# Substitutions in a minibinder against the Holliday junction resolvase Hjc

The target was Hjc from Rhodobacterales, a resolvase of the kind that cuts four-way DNA junctions. The site examined was a surface of helices and adjoining loops, with both charged and nonpolar side chains.

Target sequence: MSRKSREKGASFEREVAGQLHDRLGITFRRDLEQYRAAEHGDLIADDPAFPFALECKRHATGISCLAAWKVQAVAAATATGKRPAVIFRFDRQPTRVAIPLSALCDAWPADQWAEVTLDGFCLLAREIMAEWPAWKPNDYRDLRDRIVSEAAE

Starting minibinder, 68 residues: SAAILRYVVARLANAAADEFGGPAYELLKRLRAVAQRYEDVELTPEELARVIEEMERLTREFVRRERQ

Here is the predicted structure of the unmutated complex.
Amino acid sequence: MSRKSREKGASFEREVAGQLHDRLGITFRRDLEQYRAAEHGDLIADDPAFPFALECKRHATGISCLAAWKVQAVAAATATGKRPAVIFRFDRQPTRVAIPLSALCDAWPADQWAEVTLDGFCLLAREIMAEWPAWKPNDYRDLRDRIVSEAAE
Amino acid sequence: SAAILRYVVARLANAAADEFGGPAYELLKRLRAVAQRYEDVELTPEELARVIEEMERLTREFVRRERQ
Repeated sequence: MSRKSREKGASFEREVAGQLHDRLGITFRRDLEQYRAAEHGDLIADDPAFPFALECKRHATGISCLAAWKVQAVAAATATGKRPAVIFRFDRQPTRVAIPLSALCDAWPADQWAEVTLDGFCLLAREIMAEWPAWKPNDYRDLRDRIVSEAAE
Repeated sequence: SAAILRYVVARLANAAADEFGGPAYELLKRLRAVAQRYEDVELTPEELARVIEEMERLTREFVRRERQ
């Protein structure tokens, strides 16, 4: 991984944390232990009630959220009892957020992912936070298997 | 009753967030605290109305402060 690539990723994480703070009022910190295998989520909310585990990915080229990023988000969500989300951006493209539909509504397909804007994600997150205490962690283990299978196609 | 109060919290907090963004998170936390007092309590219609009025008053005070 090049120095430029690491700097781009760190800069994106700080930018996203600021944008989330401006919209949600929650402080997000970069995971300082990012080289450890156990903990998950690139951005960590200072409010533990925040419902998502956030992966934050910046790449030069691409069109859609990578399966590997989805796998990471599902692993982080499983480990923390939260919902998976991938915040990502490619060069010359807007920031997007990928969320599995089952993280928004239990009745919705587990193997389908929506992409929304960052503003759209913040709207969804506010709705979820307002529905306490009804929020419950979902079991996303089957979703991981589907992502891996689809990528092996 | 608890479902009604959760709905009112969401309506008020999201409307404030549309106008003010991040600062409205404090309003959400305050409204949730009011609603949580009654989470397992059955309220009469009169009691429910008073709780909703309290939530609306908190929201108006928040909006007034943020617009200054």

All structures and outcomes were computed rather than measured, with each effect judged by comparing predicted interfaces. The starting binder could not be placed on the target with confidence. Each trial altered the working design, the best one up to that point, and substitutions were carried forward only where stated. Target residues are labelled as such below, and all others belong to the binder.

## Helix 1 beside target R126 and M129

Trial 1 made A17→W in helix 1, and computed binding rose sharply. The binder now took a defined position, in which W17 lay against target R126 and M129 and hydrogen-bonded to the backbone of target L24. The indole probably suited this spot by pairing a broad packing face with an NH donor. This variant became the working design.

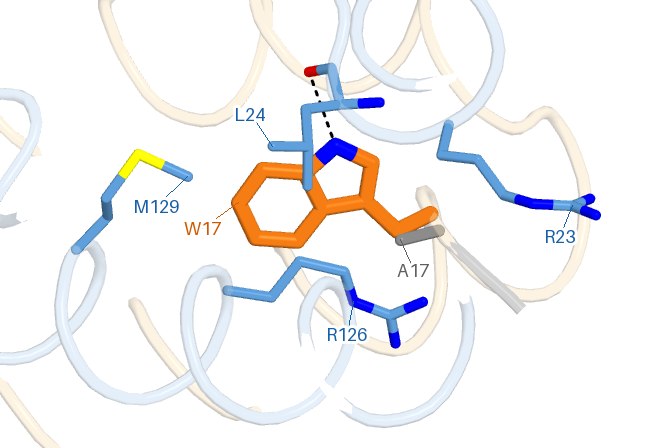
A17→W, with the old side chain in gray, the new one in orange, and target R23, L24, R126 and M129 in blue. Each close-up shows one of several predicted models, with close polar atoms joined by dashes; the text goes by what most predictions agree on, which may be fewer bonds.

In trial 2, W17→T made the modelled interaction much weaker. No reliable placement remained. Threonine is short and branched, and presumably could not span the surface that the ring had covered.

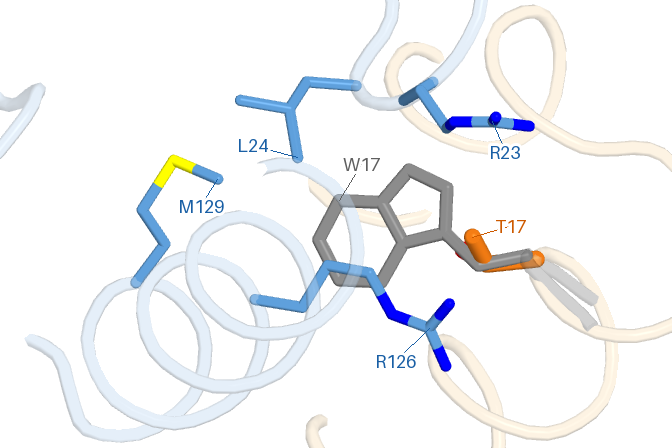
W17→T, laid onto the earlier pose beside target L24, R126 and M129.

Trial 3 changed the next residue, D18→N, and left computed binding about level. The salt bridge to target R126 became a hydrogen bond, and R6 gained contact with target A134. A neutral polar partner for the arginine therefore appeared sufficient, although the working design kept D18.

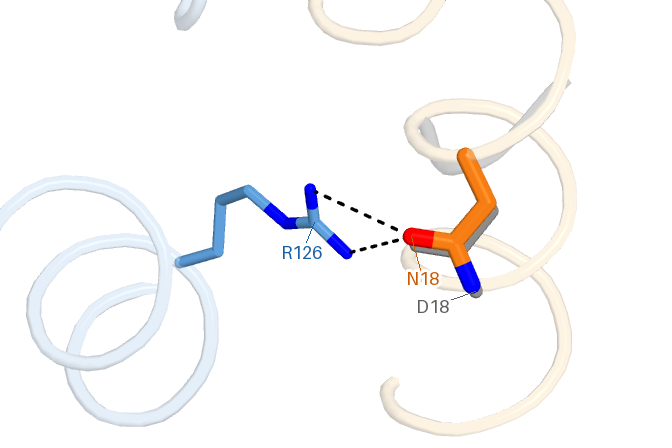
D18→N beside target R126.

## Both helices and their flanking loops

With R32→E in helix 2, trial 4 sent computed binding steeply down. R32 had only grazed target D47, A49, M129 and W132, yet the variant had no dependable pose. A carboxylate here may have been repelled by target D47.

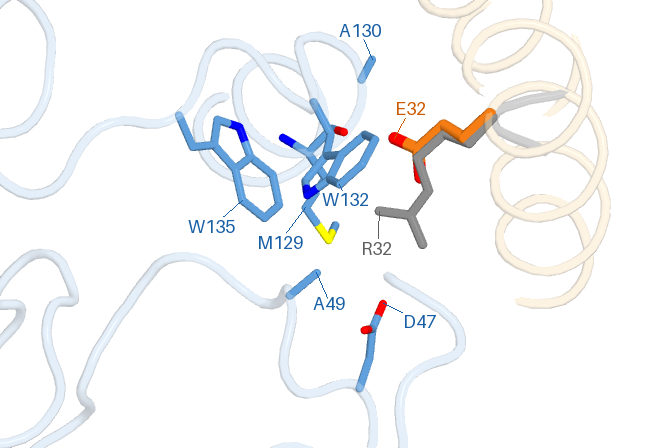
R32→E, superposed on the earlier pose near target D47, A49, M129 and W132.

Trial 5 combined N14→W/E39→L, and the modelled interaction weakened greatly. In helix 1, N14 had rested against target R126 and hydrogen-bonded to it through both backbone and side chain. W14 gave up those bonds for one to target E127, while packing against target L123, R126 and E127. In the loop, L39 made fuller contact with target W132 than E39 had. The added packing may not have repaid the lost bonds, but neither substitution was tested alone.

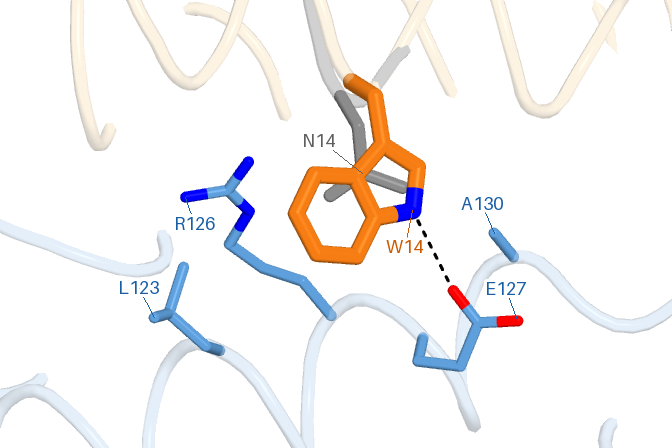
N14→W among target L123, R126, E127 and A130.

In trial 6, A10→V/G21→H caused a large fall in computed binding. A10 in helix 1 had lightly touched target A130, and G21 in the following loop had brushed target D22 and R23. The variant could not be placed reliably. Larger residues might have crowded these spots, or the turn might have needed glycine's flexibility.

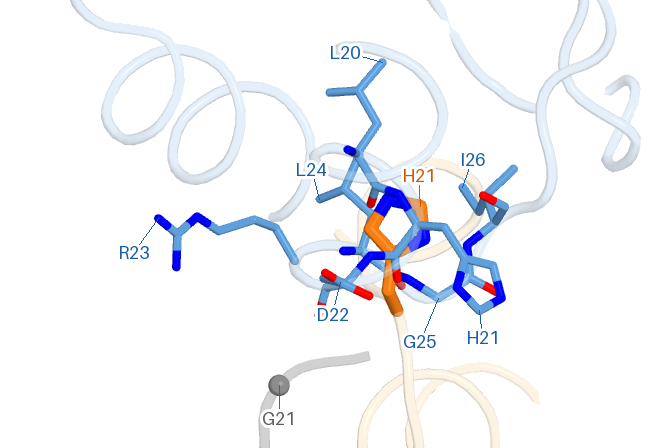
G21→H, laid onto the earlier pose near target H21, D22, R23 and L24.

Trial 7, D18→E/Q36→M, lowered computed binding. E18 retained the salt bridge to target R126, and M36 in helix 2 lay against target W132 as Q36 had. The contacts did not explain the decline.

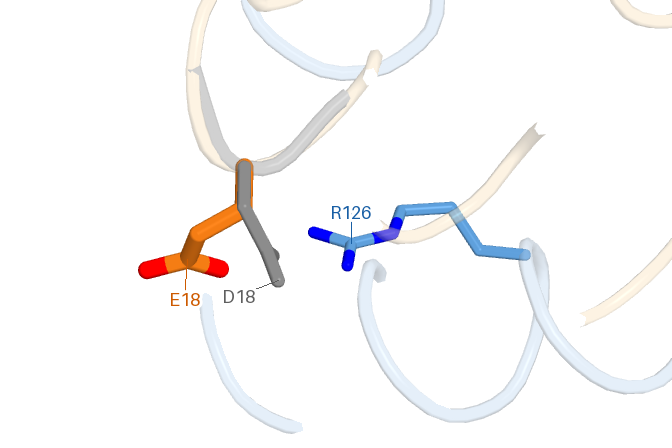
D18→E beside target R126.

The pair Y25→R/E39→L in trial 8 gave a much weaker modelled interaction. In helix 2, Y25 had covered target G25, I26 and D47 and hydrogen-bonded to the last. R25 kept that packing, bonded to the backbone of target G25 and formed salt bridges with target D46 and D47. However, the binder shifted, W17 lost its bond to target L24, and L39 had no lasting contact. The new charge pairs may have come at the expense of the fit elsewhere, though E39→L could also have contributed.

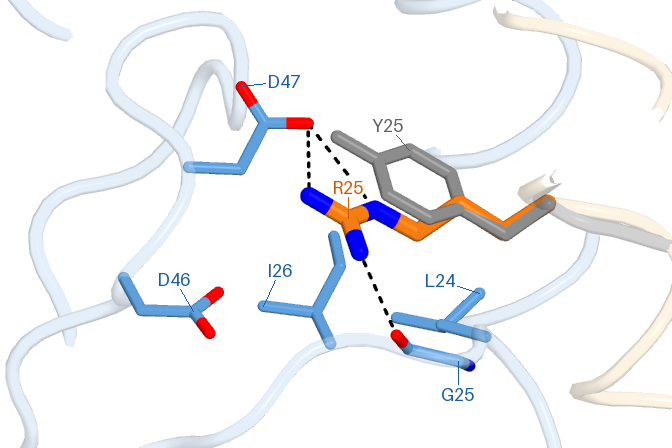
Y25→R near target G25, I26, D46 and D47, with the old binder laid onto the new pose.

Trial 9 introduced N14→D/R32→V, and computed binding dropped far below that of the working design. No trustworthy pose emerged. The pair replaced an amide that had bonded to target R126 and removed a positive charge near target D47, and either change could have been responsible.

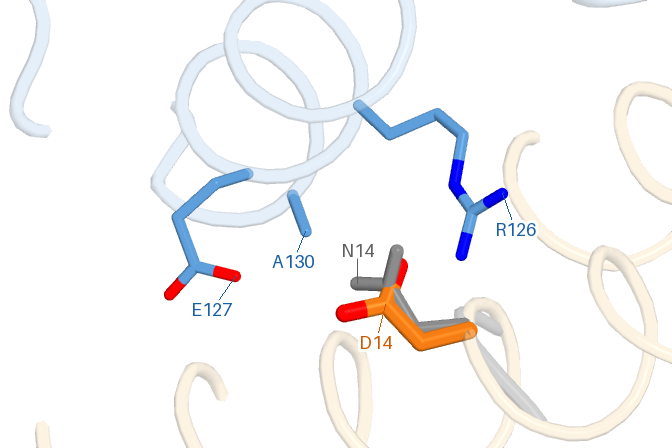
N14→D, superposed on the earlier pose beside target R126, E127 and A130.

After Q36→D in trial 10, the modelled interaction was about as strong as before. Position 36 lost its contact with target W132, the binder shifted, and A10 settled against target A130. The glutamine's contact thus seemed dispensable, but the substitution was not adopted.

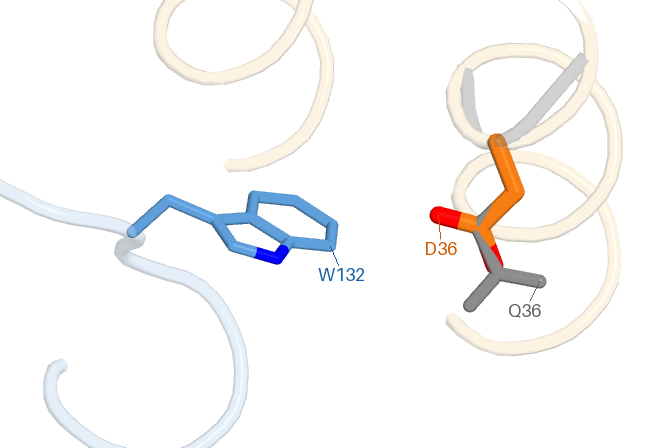
Q36→D near target W132, with the old binder laid onto the new pose.

## Along the target helix bearing R126 and M129

Trial 11 made W17→A/D18→A, and computed binding went down. A17 still touched target R126 but no longer reached target L24 or M129, and A18 had no stable partner. N14 lost its backbone bond to target R126, while V9 gained contact with target A130. The lost interactions plausibly accounted for the decline. They did not explain why this variant held a pose when the starting design, which also had A17, did not.

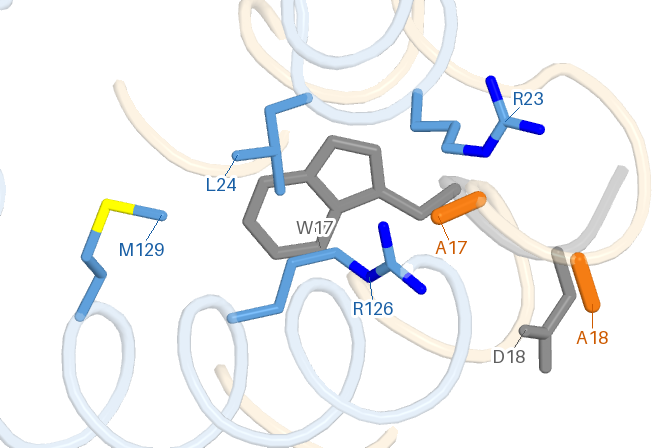
W17→A/D18→A beside target R23, L24, R126 and M129.

In trial 12, N14→A/G21→P weakened the modelled interaction severely, and the binder's placement became uncertain. Alanine could not supply the side-chain bond from N14 to target R126, and proline may have distorted the turn near target D22 and R23. The two effects could not be separated.

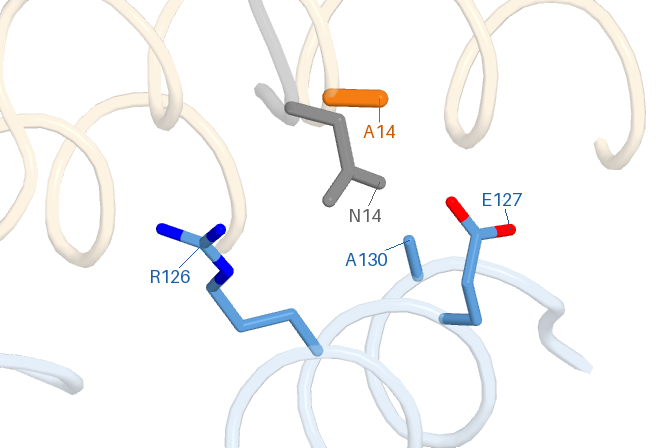
N14→A beside target R126, E127 and A130.

Trial 13 placed L28→Y in helix 2, and the modelled interaction grew stronger. Leucine had contacted target M129 and A130. Tyrosine stayed against target M129 and added a hydrogen bond to its backbone. As with W17, a ring carrying a donor apparently served both to cover a nonpolar side chain and to engage the main chain. Y28 joined W17 in the working design.

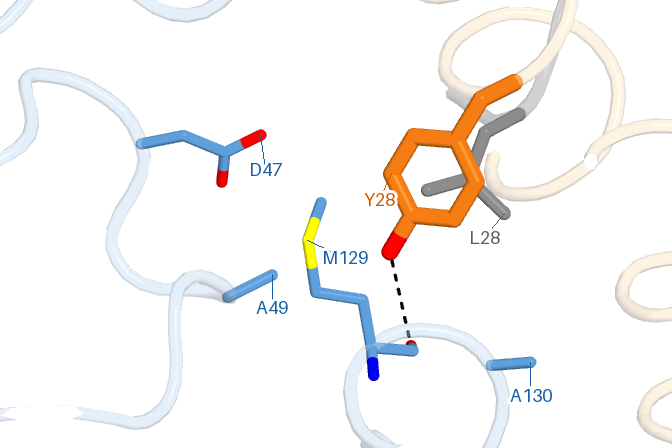
L28→Y among target D47, A49, M129 and A130.

D18→I/Q36→K, in trial 14, reduced computed binding by a wide margin. I18 only skimmed target R126, where D18 had formed a salt bridge, and K36 scarcely reached target W132. N14 also lost its packing and backbone bond with target R126, and R6 lost contact with target E131. Removing a polar partner of the arginine may have loosened helix 1, although a role for K36 could not be excluded.

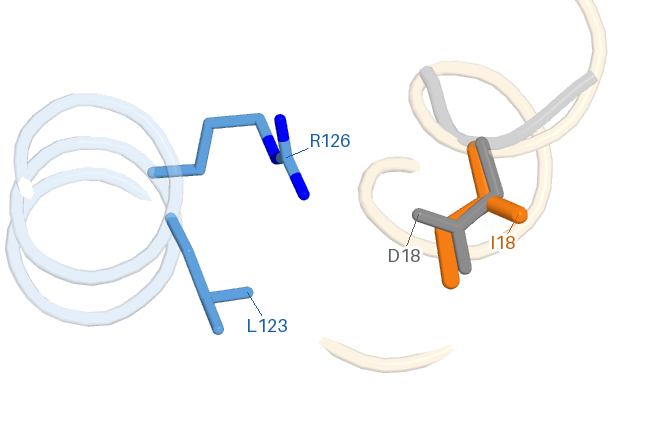
D18→I beside target L123 and R126.

Trial 15 tested W17→M/A33→P, which left the modelled interaction far weaker and the pose unresolved. Methionine lacked the flat ring and the NH that had bonded to target L24. A33 had made no consistent target contact, but proline there could have disrupted helix 2, so the loss could not be assigned to position 17 alone.

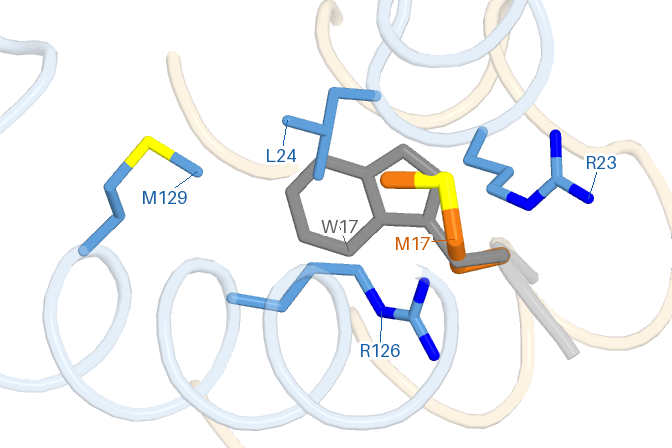
W17→M, laid onto the earlier pose beside target L24, R126 and M129.

With V9→I/T44→S in trial 16, computed binding went up. In helix 1, V9 had rested on target W132, whereas I9 rested on target A130. N14 gained a hydrogen bond to target E127, and Q36 lost its packing against target W132. Loop position 44 had no persistent contact before or after, which made I9 the likelier contributor, though it was not tested alone. Both substitutions were carried forward.

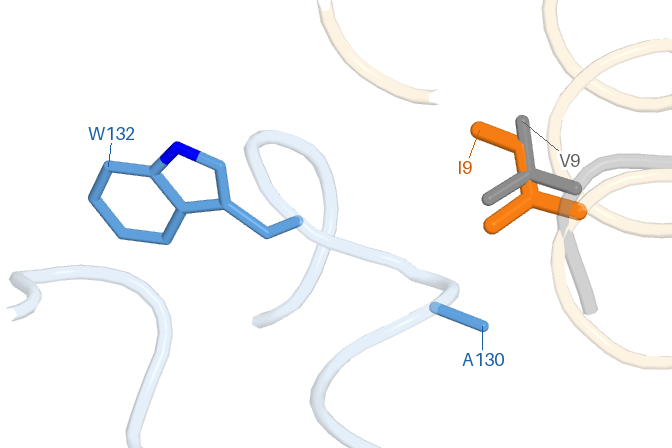
V9→I beside target A130 and W132.

## Polar side chains facing target D47, P133 and R126

Trial 17, R32→T, brought computed binding down sharply. In the working design, R32 by now formed a salt bridge with target D47. T32 lay against target W132 instead, while Y25 gained contact with target M129 and R6 lost contact with target A134. Together with the earlier glutamate and valine variants, this suggested a need for a long, positively charged side chain here.

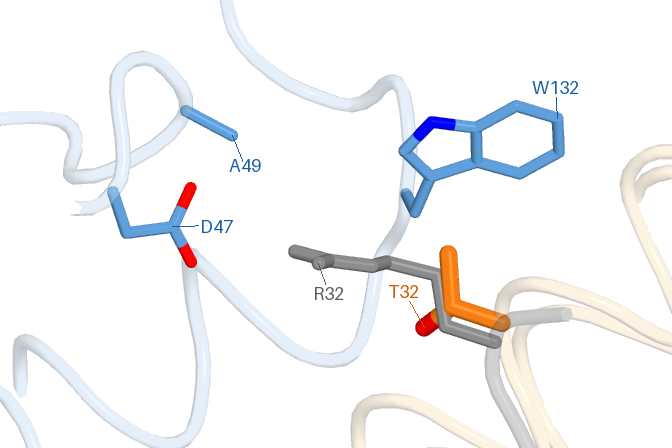
R32→T near target D47, A49 and W132.

In trial 18, E39→Y weakened the modelled interaction. This loop position exchanged contact with target P133 for contact with target A134. The ring evidently offered no net benefit, but that small change did not reveal why.

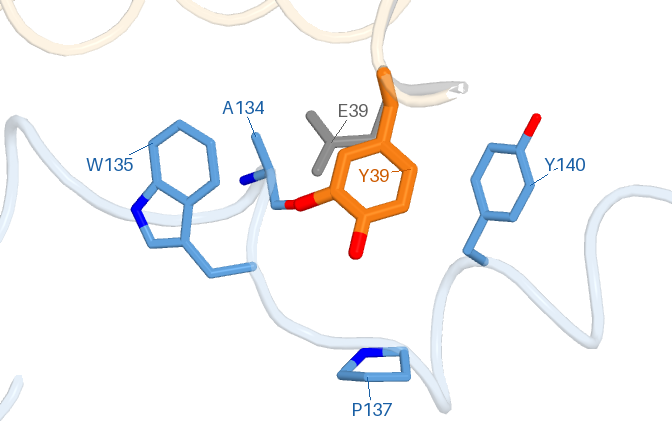
E39→Y near target A134, W135, P137 and Y140, with the old binder laid onto the new pose.

Trial 19 made N14→Q, and the modelled interaction became much weaker. Q14 preserved the packing and hydrogen bonds with target R126 and added a bond to its backbone, but lost the one to target E127. The extra methylene may have placed the amide less favorably. The lost bond was probably not the whole cause, since earlier working designs had lacked it too.

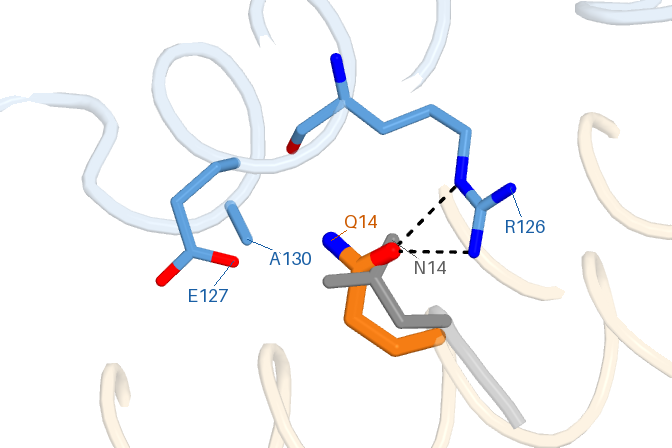
N14→Q beside target R126, E127 and A130.

## The assembled interface

The best design came from trial 16 and carried V9→I/A17→W/L28→Y/T44→S. Its computed binding was far stronger than that of the starting design, and its interface was predicted with confidence.

Final sequence: SAAILRYVIARLANAAWDEFGGPAYELYKRLRAVAQRYEDVELSPEELARVIEEMERLTREFVRRERQ

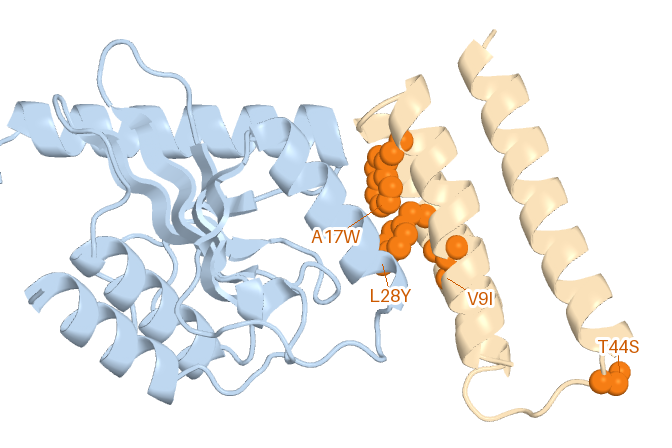
The final complex, with the target in pale blue, the binder in pale orange and the side chains that differ from the start as orange spheres.

The predictions favored aromatic side chains that both packed against target M129 and hydrogen-bonded to the target backbone. Tryptophan at 17 gave the largest gain, and tyrosine at 28 added to it. Around target R126, they favored asparagine at 14 and a short polar residue at 18, where aspartate and asparagine performed alike. Near target D47, they favored arginine at 32 and, on the evidence of a paired substitution only, tyrosine at 25.

Isoleucine at 9, against target A130, was a probable further benefit. The remaining modelled contacts came from R6 against target E131 and A134, R11 in a salt bridge with target E127, G22 in a backbone bond with target D22, and E39 against target P133. Of these, only E39 was varied.

The predictions disfavored replacing W17 or N14, even with glutamine in the latter case, as well as removing the positive charge at 32 or placing tyrosine at 39. Replacing G21, putting a nonpolar residue at 18 and introducing proline into helix 2 also accompanied weaker computed binding, though always alongside another substitution. Added packing or new salt bridges did not raise computed binding in variants that gave up the hydrogen bonds to target R126 or the backbone of target L24.